Substitutions in a helical minibinder against a Chloroflexota protein

A tryptophan on a strand of the target, with a second tryptophan close by, marks one end of the binding site. From there the site runs past a helical tyrosine and isoleucine to a short loop and a helix bearing acidic side chains. The target is a virulence factor domain-containing protein from Chloroflexota, possibly just one domain of it, and the binder is a 64-residue miniprotein that meets it with two helices. All structures and binding outcomes here are predictions from computed models, not measurements.

Target sequence: MATIRIMYWKEIPVQIQILDGPNSKSIQLDSRFQEGVDAIAMFDGSAGTDAYIDSWHWGKEQNITTNAETESKNLADQYNKNFPNDFVKRIRDLHRSGTRKPSPGAVDHWLN

Starting binder: DKEIEKIYKKLKKEFKKRVQKILKKVKEEDMDEEEEEKKFPPYMKHLRPFLQFILELKQILEQQ

Each step makes substitutions in the binder and is compared with the working design, the best so far, which at first is the starting binder.

The first step combines Met44→Lys and Lys58→Arg in the second helix. Met44 rests against target Asp38, and Lys58 donates a hydrogen bond to the backbone of target Trp56. The pair comes out far behind in the prediction and is dropped. Lys44 finds no stable partner, despite the acid nearby. Arg58 hydrogen-bonds to the target's His57 and the backbone of its Ile53 and Trp56, while binder Tyr8 leaves Ile53. Losing methionine's nonpolar packing is a plausible cost, though this step alone cannot separate the substitutions.

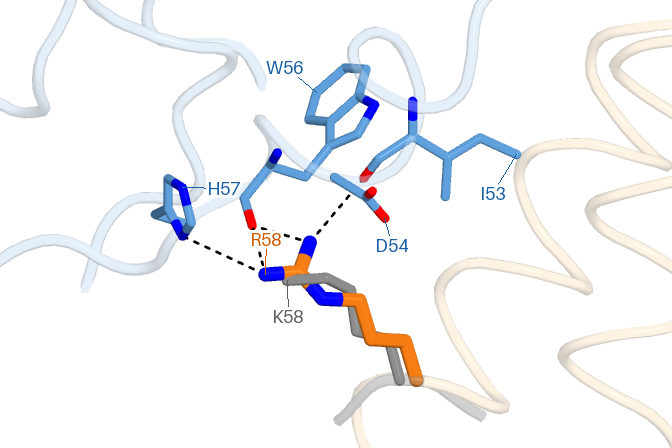
Lys58→Arg beside target Ile53, Asp54, Trp56 and His57, with the old side chain in gray, the new one in orange and target residues in blue. The close-ups each come from a single predicted structure, whose polar contacts are dashed; the discussion ignores those that don't recur across predictions.

Next, Lys58→Arg is made alone, again replacing the lysine that bonds to the target's Trp56 backbone. The modelled interaction is essentially unchanged, so lysine stays. Arginine keeps that bond, adds one to the backbone of target Ile53 and leans on Trp56, and binder Tyr8 again loses Ile53. Since these changes cost nothing overall, Lys44 is the likely cause of the previous loss.

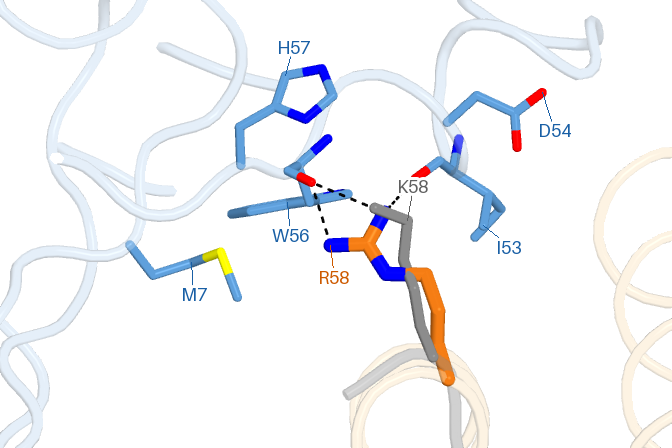
Lys58→Arg with target Met7, Ile53, Asp54, Trp56 and His57.

In the first helix, Lys12→Ile goes in with Lys16→Leu. Lys12 lies on target Ile53 and forms a salt bridge with Asp54; Lys16 lies along the target's Gly48 and Thr49 and pairs with Asp50. The modelled interaction gets much weaker, and both lysines are kept. The variant has no reliable placement on the target, so its contacts cannot be read. A lysine offers both a hydrocarbon stem for packing and a charged tip, and purely nonpolar replacements probably leave the two aspartates without partners.

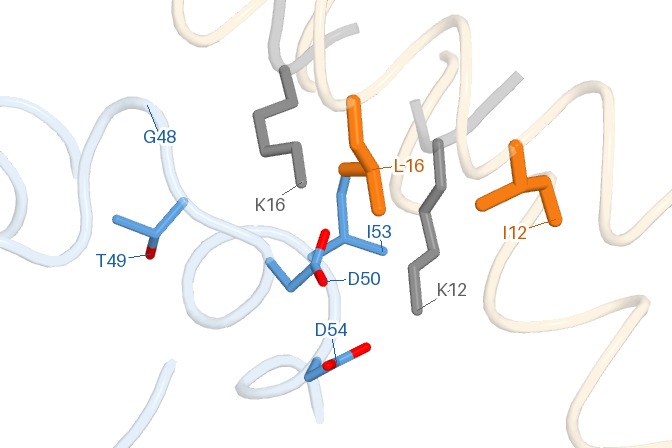
Lys12→Ile and Lys16→Leu, overlaid on the working design's pose, with target Gly48, Thr49, Asp50, Ile53 and Asp54.

Ile54→Trp enlarges a second-helix side chain that touches target Ile53. In the prediction it falls far behind, and isoleucine remains. Tryptophan still reaches Ile53, but the binder's Tyr8, Leu51 and Lys58 lose their contacts with the target's Ile53, Tyr52 and Trp56 backbone, respectively. Elsewhere, binder Glu37 picks up target Met42 and Phe43, and binder Gln52 bonds to target Gln15. Such scattered changes suggest that the bulky ring shifts the binder out of a close fit.

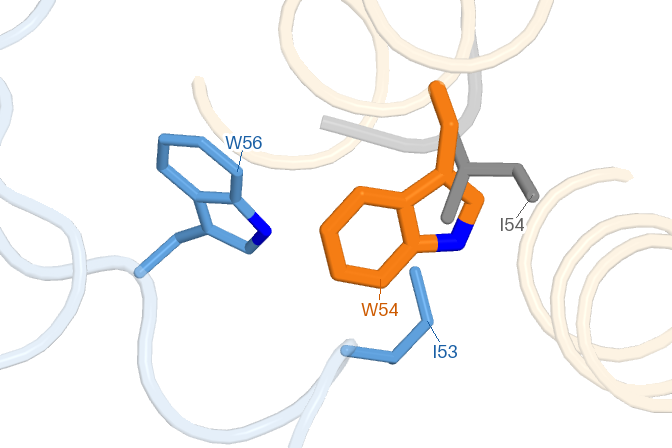
Ile54→Trp with target Ile53 and Trp56.

Tyr8→Met and Leu55→Trp change one residue on each helix. Tyr8 sits against target Ile53, and Leu55 against target Trp56. The result is a much weaker modelled interaction, and neither is retained. No dependable pose emerges. A tryptophan may be too large for the space beside the target's own, but the loss of tyrosine could also contribute.

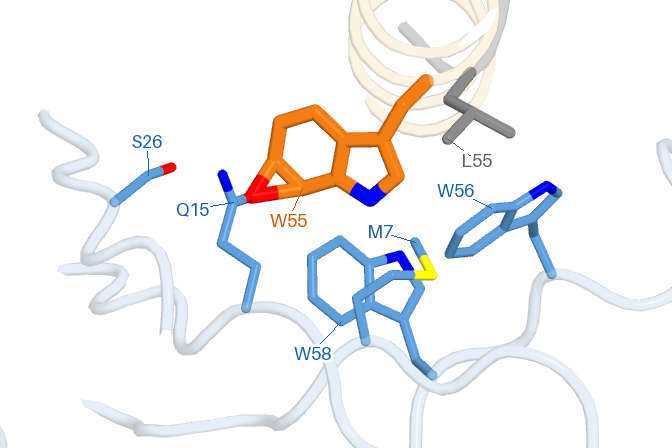
Leu55→Trp with target Met7, Gln15, Ser26, Trp56 and Trp58.

Near the binder's C-terminus, Gln59→Leu replaces a residue that hydrogen-bonds to target Gln17 and rests on target Trp58. The variant comes out level in the prediction and is not adopted. Leucine keeps the contact with the ring and gives up the hydrogen bond. Either that bond is worth little or the nonpolar packing makes up for it.

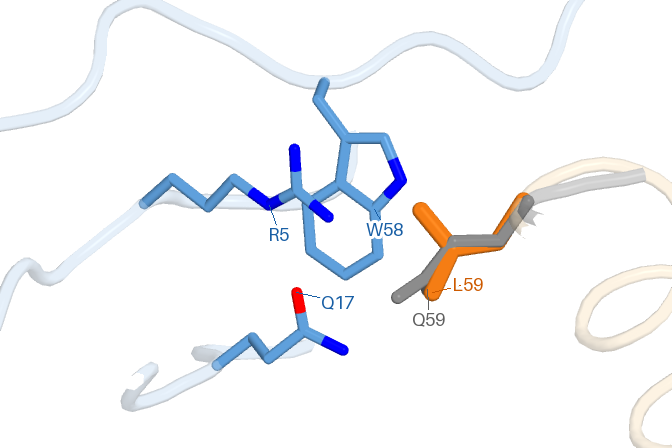
Gln59→Leu with target Arg5, Gln17 and Trp58.

Met44→His returns to the methionine lying against target Asp38. Predicted binding weakens sharply, so methionine stays. Histidine both touches Asp38 and hydrogen-bonds to it, but binder Arg48 loses its salt bridge to that aspartate, and binder Leu51 comes away from target Trp56. A rigid polar ring seems to fit less well than a flexible nonpolar chain. As with lysine, being a possible partner for the acid is not enough.

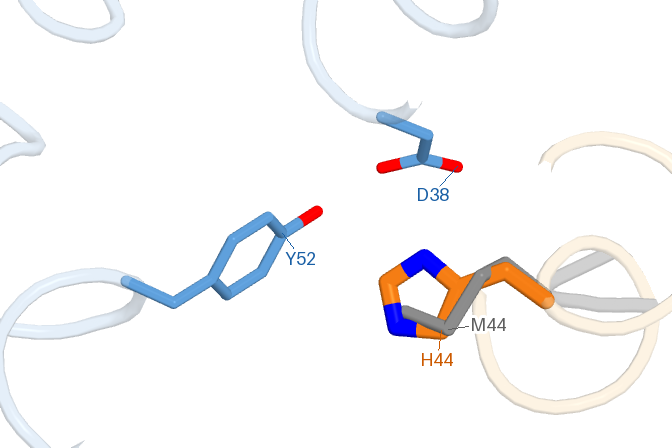
Met44→His with target Asp38 and Tyr52.

Phe40→Asn is then paired with Met44→Trp. Phe40 spans the target's Asp38, Met42 and Ala47, next to where Met44 meets Asp38. This combination comes out behind in the prediction and is set aside. Asn40 touches only Met42, while Trp44 spreads over all of phenylalanine's former partners and target Tyr52. Binder Glu36 loses target Met42, and binder Pro41 loses Asp38. The tryptophan appears to fill some of the vacated space without restoring the original fit, although neither substitution is isolated.

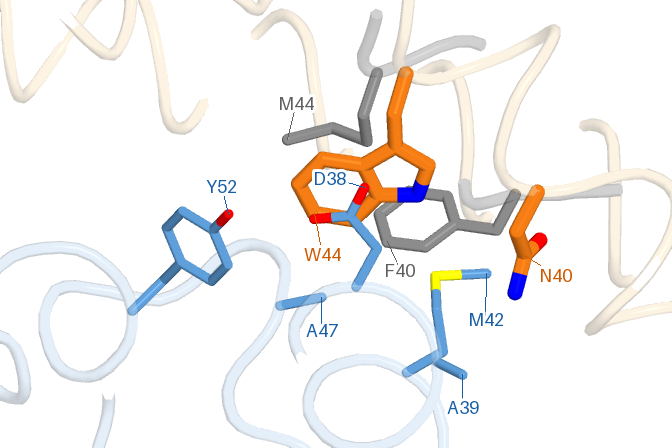
Phe40→Asn and Met44→Trp with target Asp38, Ala39, Met42, Ala47 and Tyr52.

Lys12→Tyr and Lys16→Pro revisit the lysines that pair with target Asp54 and Asp50. The modelled interaction gets far weaker, and the lysines remain. Once more the binder has no trustworthy pose. Proline within a helix removes a backbone hydrogen bond and may distort it, but the feature shared with the earlier isoleucine and leucine variant is the loss of both positive charges.

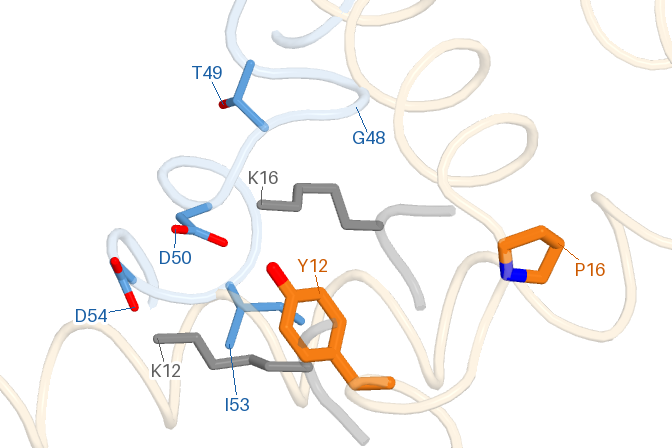
Lys12→Tyr and Lys16→Pro, overlaid on the working design's pose, with target Gly48, Thr49, Asp50, Ile53 and Asp54.

Further along the first helix come Phe15→Tyr and Leu23→Gln. Phe15 lies against the target's Tyr52 and Ile53, and Leu23 against its Met42 and Ala47. The prediction puts the variant behind, and it is not kept. Tyr15 has the same partners as phenylalanine. Gln23 stays on Ala47 and bonds to its backbone but lets go of Met42. Binder Tyr8 also loses Ile53, while binder Glu37 gains target Phe43. Trading nonpolar packing for a hydrogen bond may be the cost, though tyrosine's added hydroxyl cannot be ruled out.

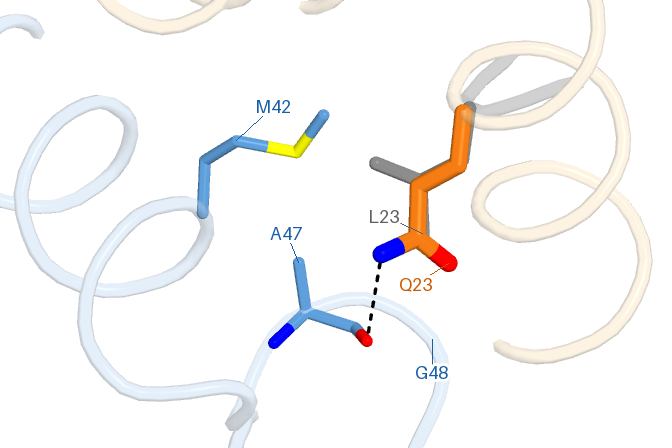
Leu23→Gln with target Met42, Ala47 and Gly48.

Gln59→Asp puts an acid in place of the glutamine that contacts target Gln17 and Trp58. It comes out ahead in the prediction and becomes the working design. Aspartate gives up Gln17 but keeps touching Trp58 and now hydrogen-bonds to it. Later models that carry it also show a salt bridge to target Arg5. Since leucine made no difference here, the gain probably comes from a carboxylate suited to these hydrogen-bond donors.

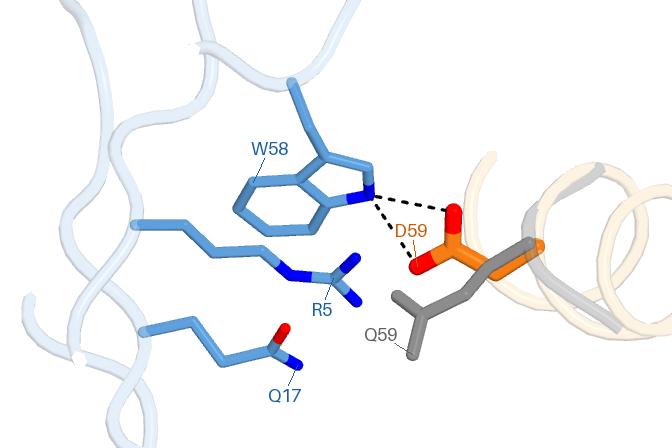
Gln59→Asp with target Arg5, Gln17 and Trp58.

With Asp59 in place, Gln20→Leu is tried alongside Leu55→Met. Gln20 rests on target Gly48 and hydrogen-bonds to its backbone, and Leu55 lies on target Trp56. The modelled interaction weakens greatly, and both are discarded. Each new residue keeps its predecessor's packing partner, but leucine cannot make the hydrogen bond. Leaving the loop's backbone unpartnered is a likely penalty, though both variants that replace Leu55 fare poorly, so that position may matter too.

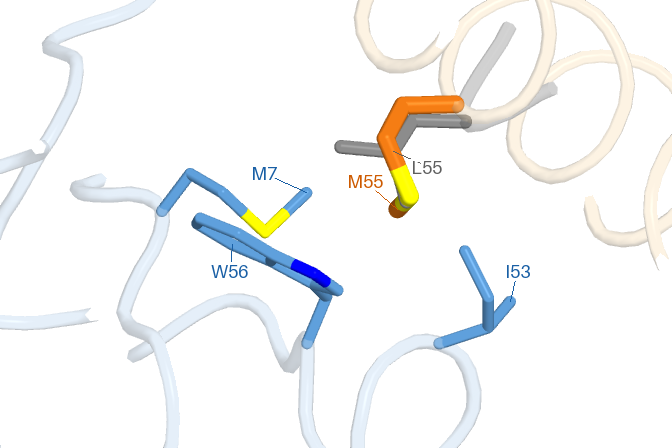
Leu55→Met with target Met7, Ile53 and Trp56.

Pro41→Val and Arg48→Ile both face the target's acidic helix. Pro41 touches the target's Glu35, Asp38 and Ala39, while Arg48 touches its Gln34 and forms a salt bridge with Asp38. The modelled interaction gets stronger, and both enter the working design. Val41 keeps proline's partners, and Ile48 keeps Gln34 without the salt bridge. Binder Lys45 now lies against target Glu35 and pairs with its charge, and binder Glu37 reaches Ala39. Removing proline may let the helix settle differently, with one ion pair replacing another, but the credit belongs to the two substitutions together.

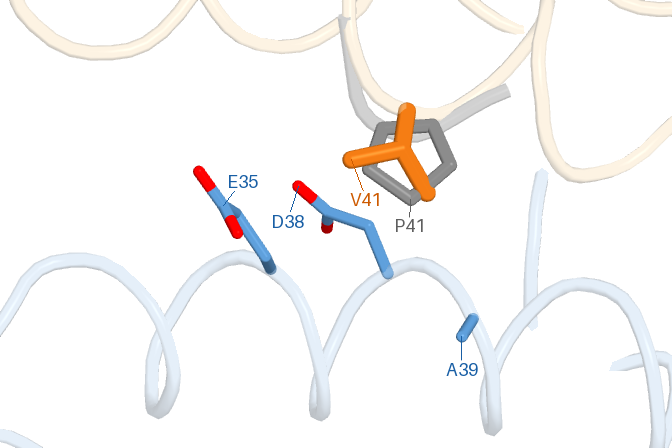
Pro41→Val with target Glu35, Asp38 and Ala39.

Gln52→His is combined with Lys58→Arg. Binder Gln52 only grazes target Gln28, and Lys58 holds its bond to the target's Trp56 backbone. The prediction barely moves, and the working design stands. His52 is just as peripheral as glutamine. Arg58 keeps the backbone bond and adds packing on Trp56, while binder Asp59 loses its salt bridge to target Arg5, so gain and loss may cancel.

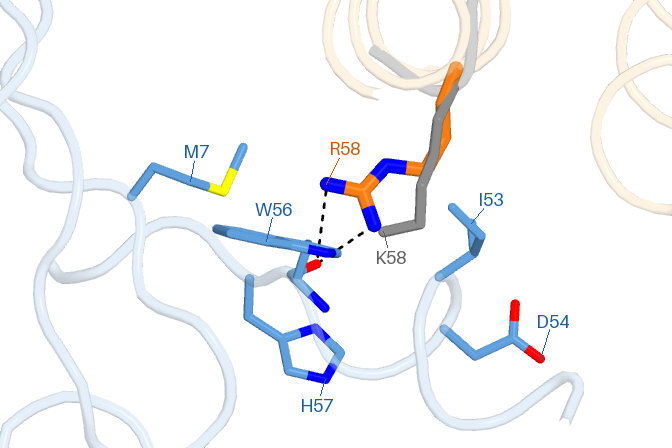
Lys58→Arg with target Met7, Ile53, Asp54, Trp56 and His57.

Phe15→His and Pro42→Arg follow. Phe15 sits on target Tyr52 and Ile53, whereas binder Pro42 has no lasting contact with the target. This pair comes out ahead in the prediction and is carried forward. His15 touches the same residues as phenylalanine, and Arg42 finds no steady partner, so the contacts do not explain the gain. Removing another proline or adding positive charge near an acidic surface could help, as could the smaller ring.

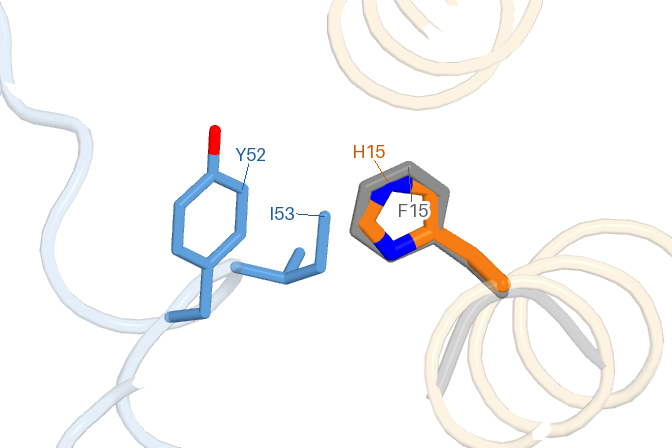
Phe15→His with target Tyr52 and Ile53.

Lys25→Glu and Glu34→Gly alter one residue on each helix, neither in steady contact with the target. The modelled interaction stays about the same, and they are not taken up. The new residues also stay clear of the target, which probably explains why even a charge reversal goes unnoticed.

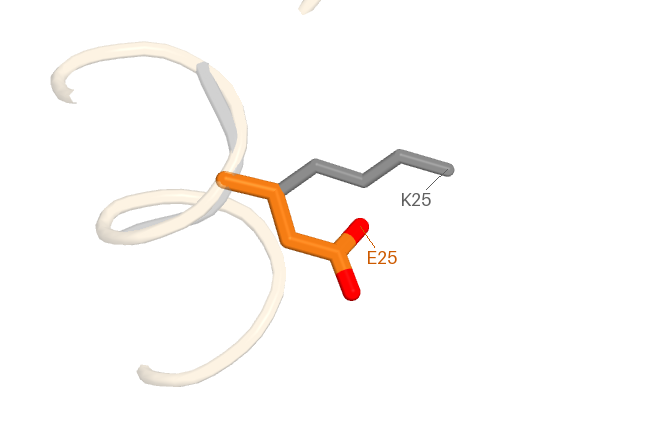
Lys25→Glu, with no target residue near enough to be drawn.

Val19→Thr and Val26→Ile are modest changes in the first helix. Val19 lies on the target's Ala47 and Gly48, and Val26 just brushes its Met42. The variant draws level in the prediction, so both valines stay. Threonine, similar in shape to valine, keeps the same partners, while Ile26 has no stable contact. Binder Met44 loses a contact it has by now acquired with target Tyr52, at no evident cost.

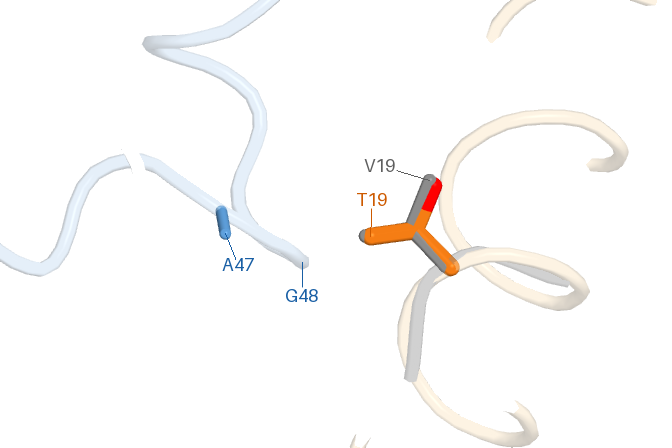
Val19→Thr with target Ala47 and Gly48.

Glu36→Ala is made together with Lys58→Arg. In the working design Glu36 only skims target Met42, and Lys58 still bonds to the target's Trp56 backbone. Predicted binding holds steady, and neither is kept. Ala36 remains marginal, and Arg58 again keeps the bond and leans on Trp56. The binder's Tyr8, Lys12 and Asp59 lose contacts with the target's Ile53, Asp50 and Arg5, respectively. Arginine again seems to rearrange contacts without a net benefit.

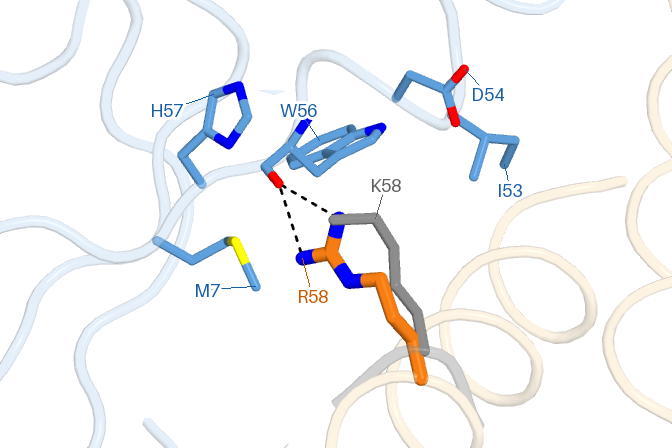
Lys58→Arg with target Met7, Ile53, Asp54, Trp56 and His57.

The best design overall carries Phe15→His, Pro41→Val, Pro42→Arg, Arg48→Ile and Gln59→Asp. It comes out far ahead of the starting binder in the prediction, with a confidently modelled interface.

Final binder: DKEIEKIYKKLKKEHKKRVQKILKKVKEEDMDEEEEEKKFVRYMKHLIPFLQFILELKDILEQQ

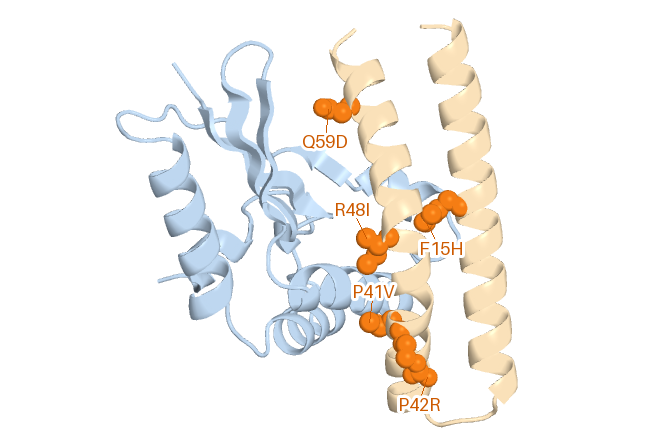
The final complex, with the target in pale blue, the binder in pale orange and side chains that differ from the start as orange spheres.

Against this target, the predictions favor a closely fitted nonpolar center with complementary charges around it. The binder's Ile54, Leu51 and Leu55 cover the target's Ile53, Tyr52 and Trp56, joined by a phenylalanine or histidine ring at binder position 15. Binder Leu23 and Phe40 cover target Met42 and Ala47, and position 44 does best with a flexible methionine against target Asp38.

Around that center, the favored design has lysines at 12 and 16 facing target Asp54 and Asp50, a glutamine at 20 bonded to the target's Gly48 backbone, and an aspartate at 59 beside target Arg5 and Trp58. Lysine and arginine serve about equally at 58. Along the acidic helix, the models prefer Val41 with Ile48, where binder Lys45 pairs with target Glu35, and they favor His15 together with Arg42. Much of this evidence comes from paired substitutions, so individual contributions remain uncertain.

The predictions argue against removing both first-helix lysines, placing tryptophan at 54, or putting lysine or histidine at 44. They also caution against giving up established packing for a new hydrogen bond, since an added contact does not by itself make the modelled interaction stronger.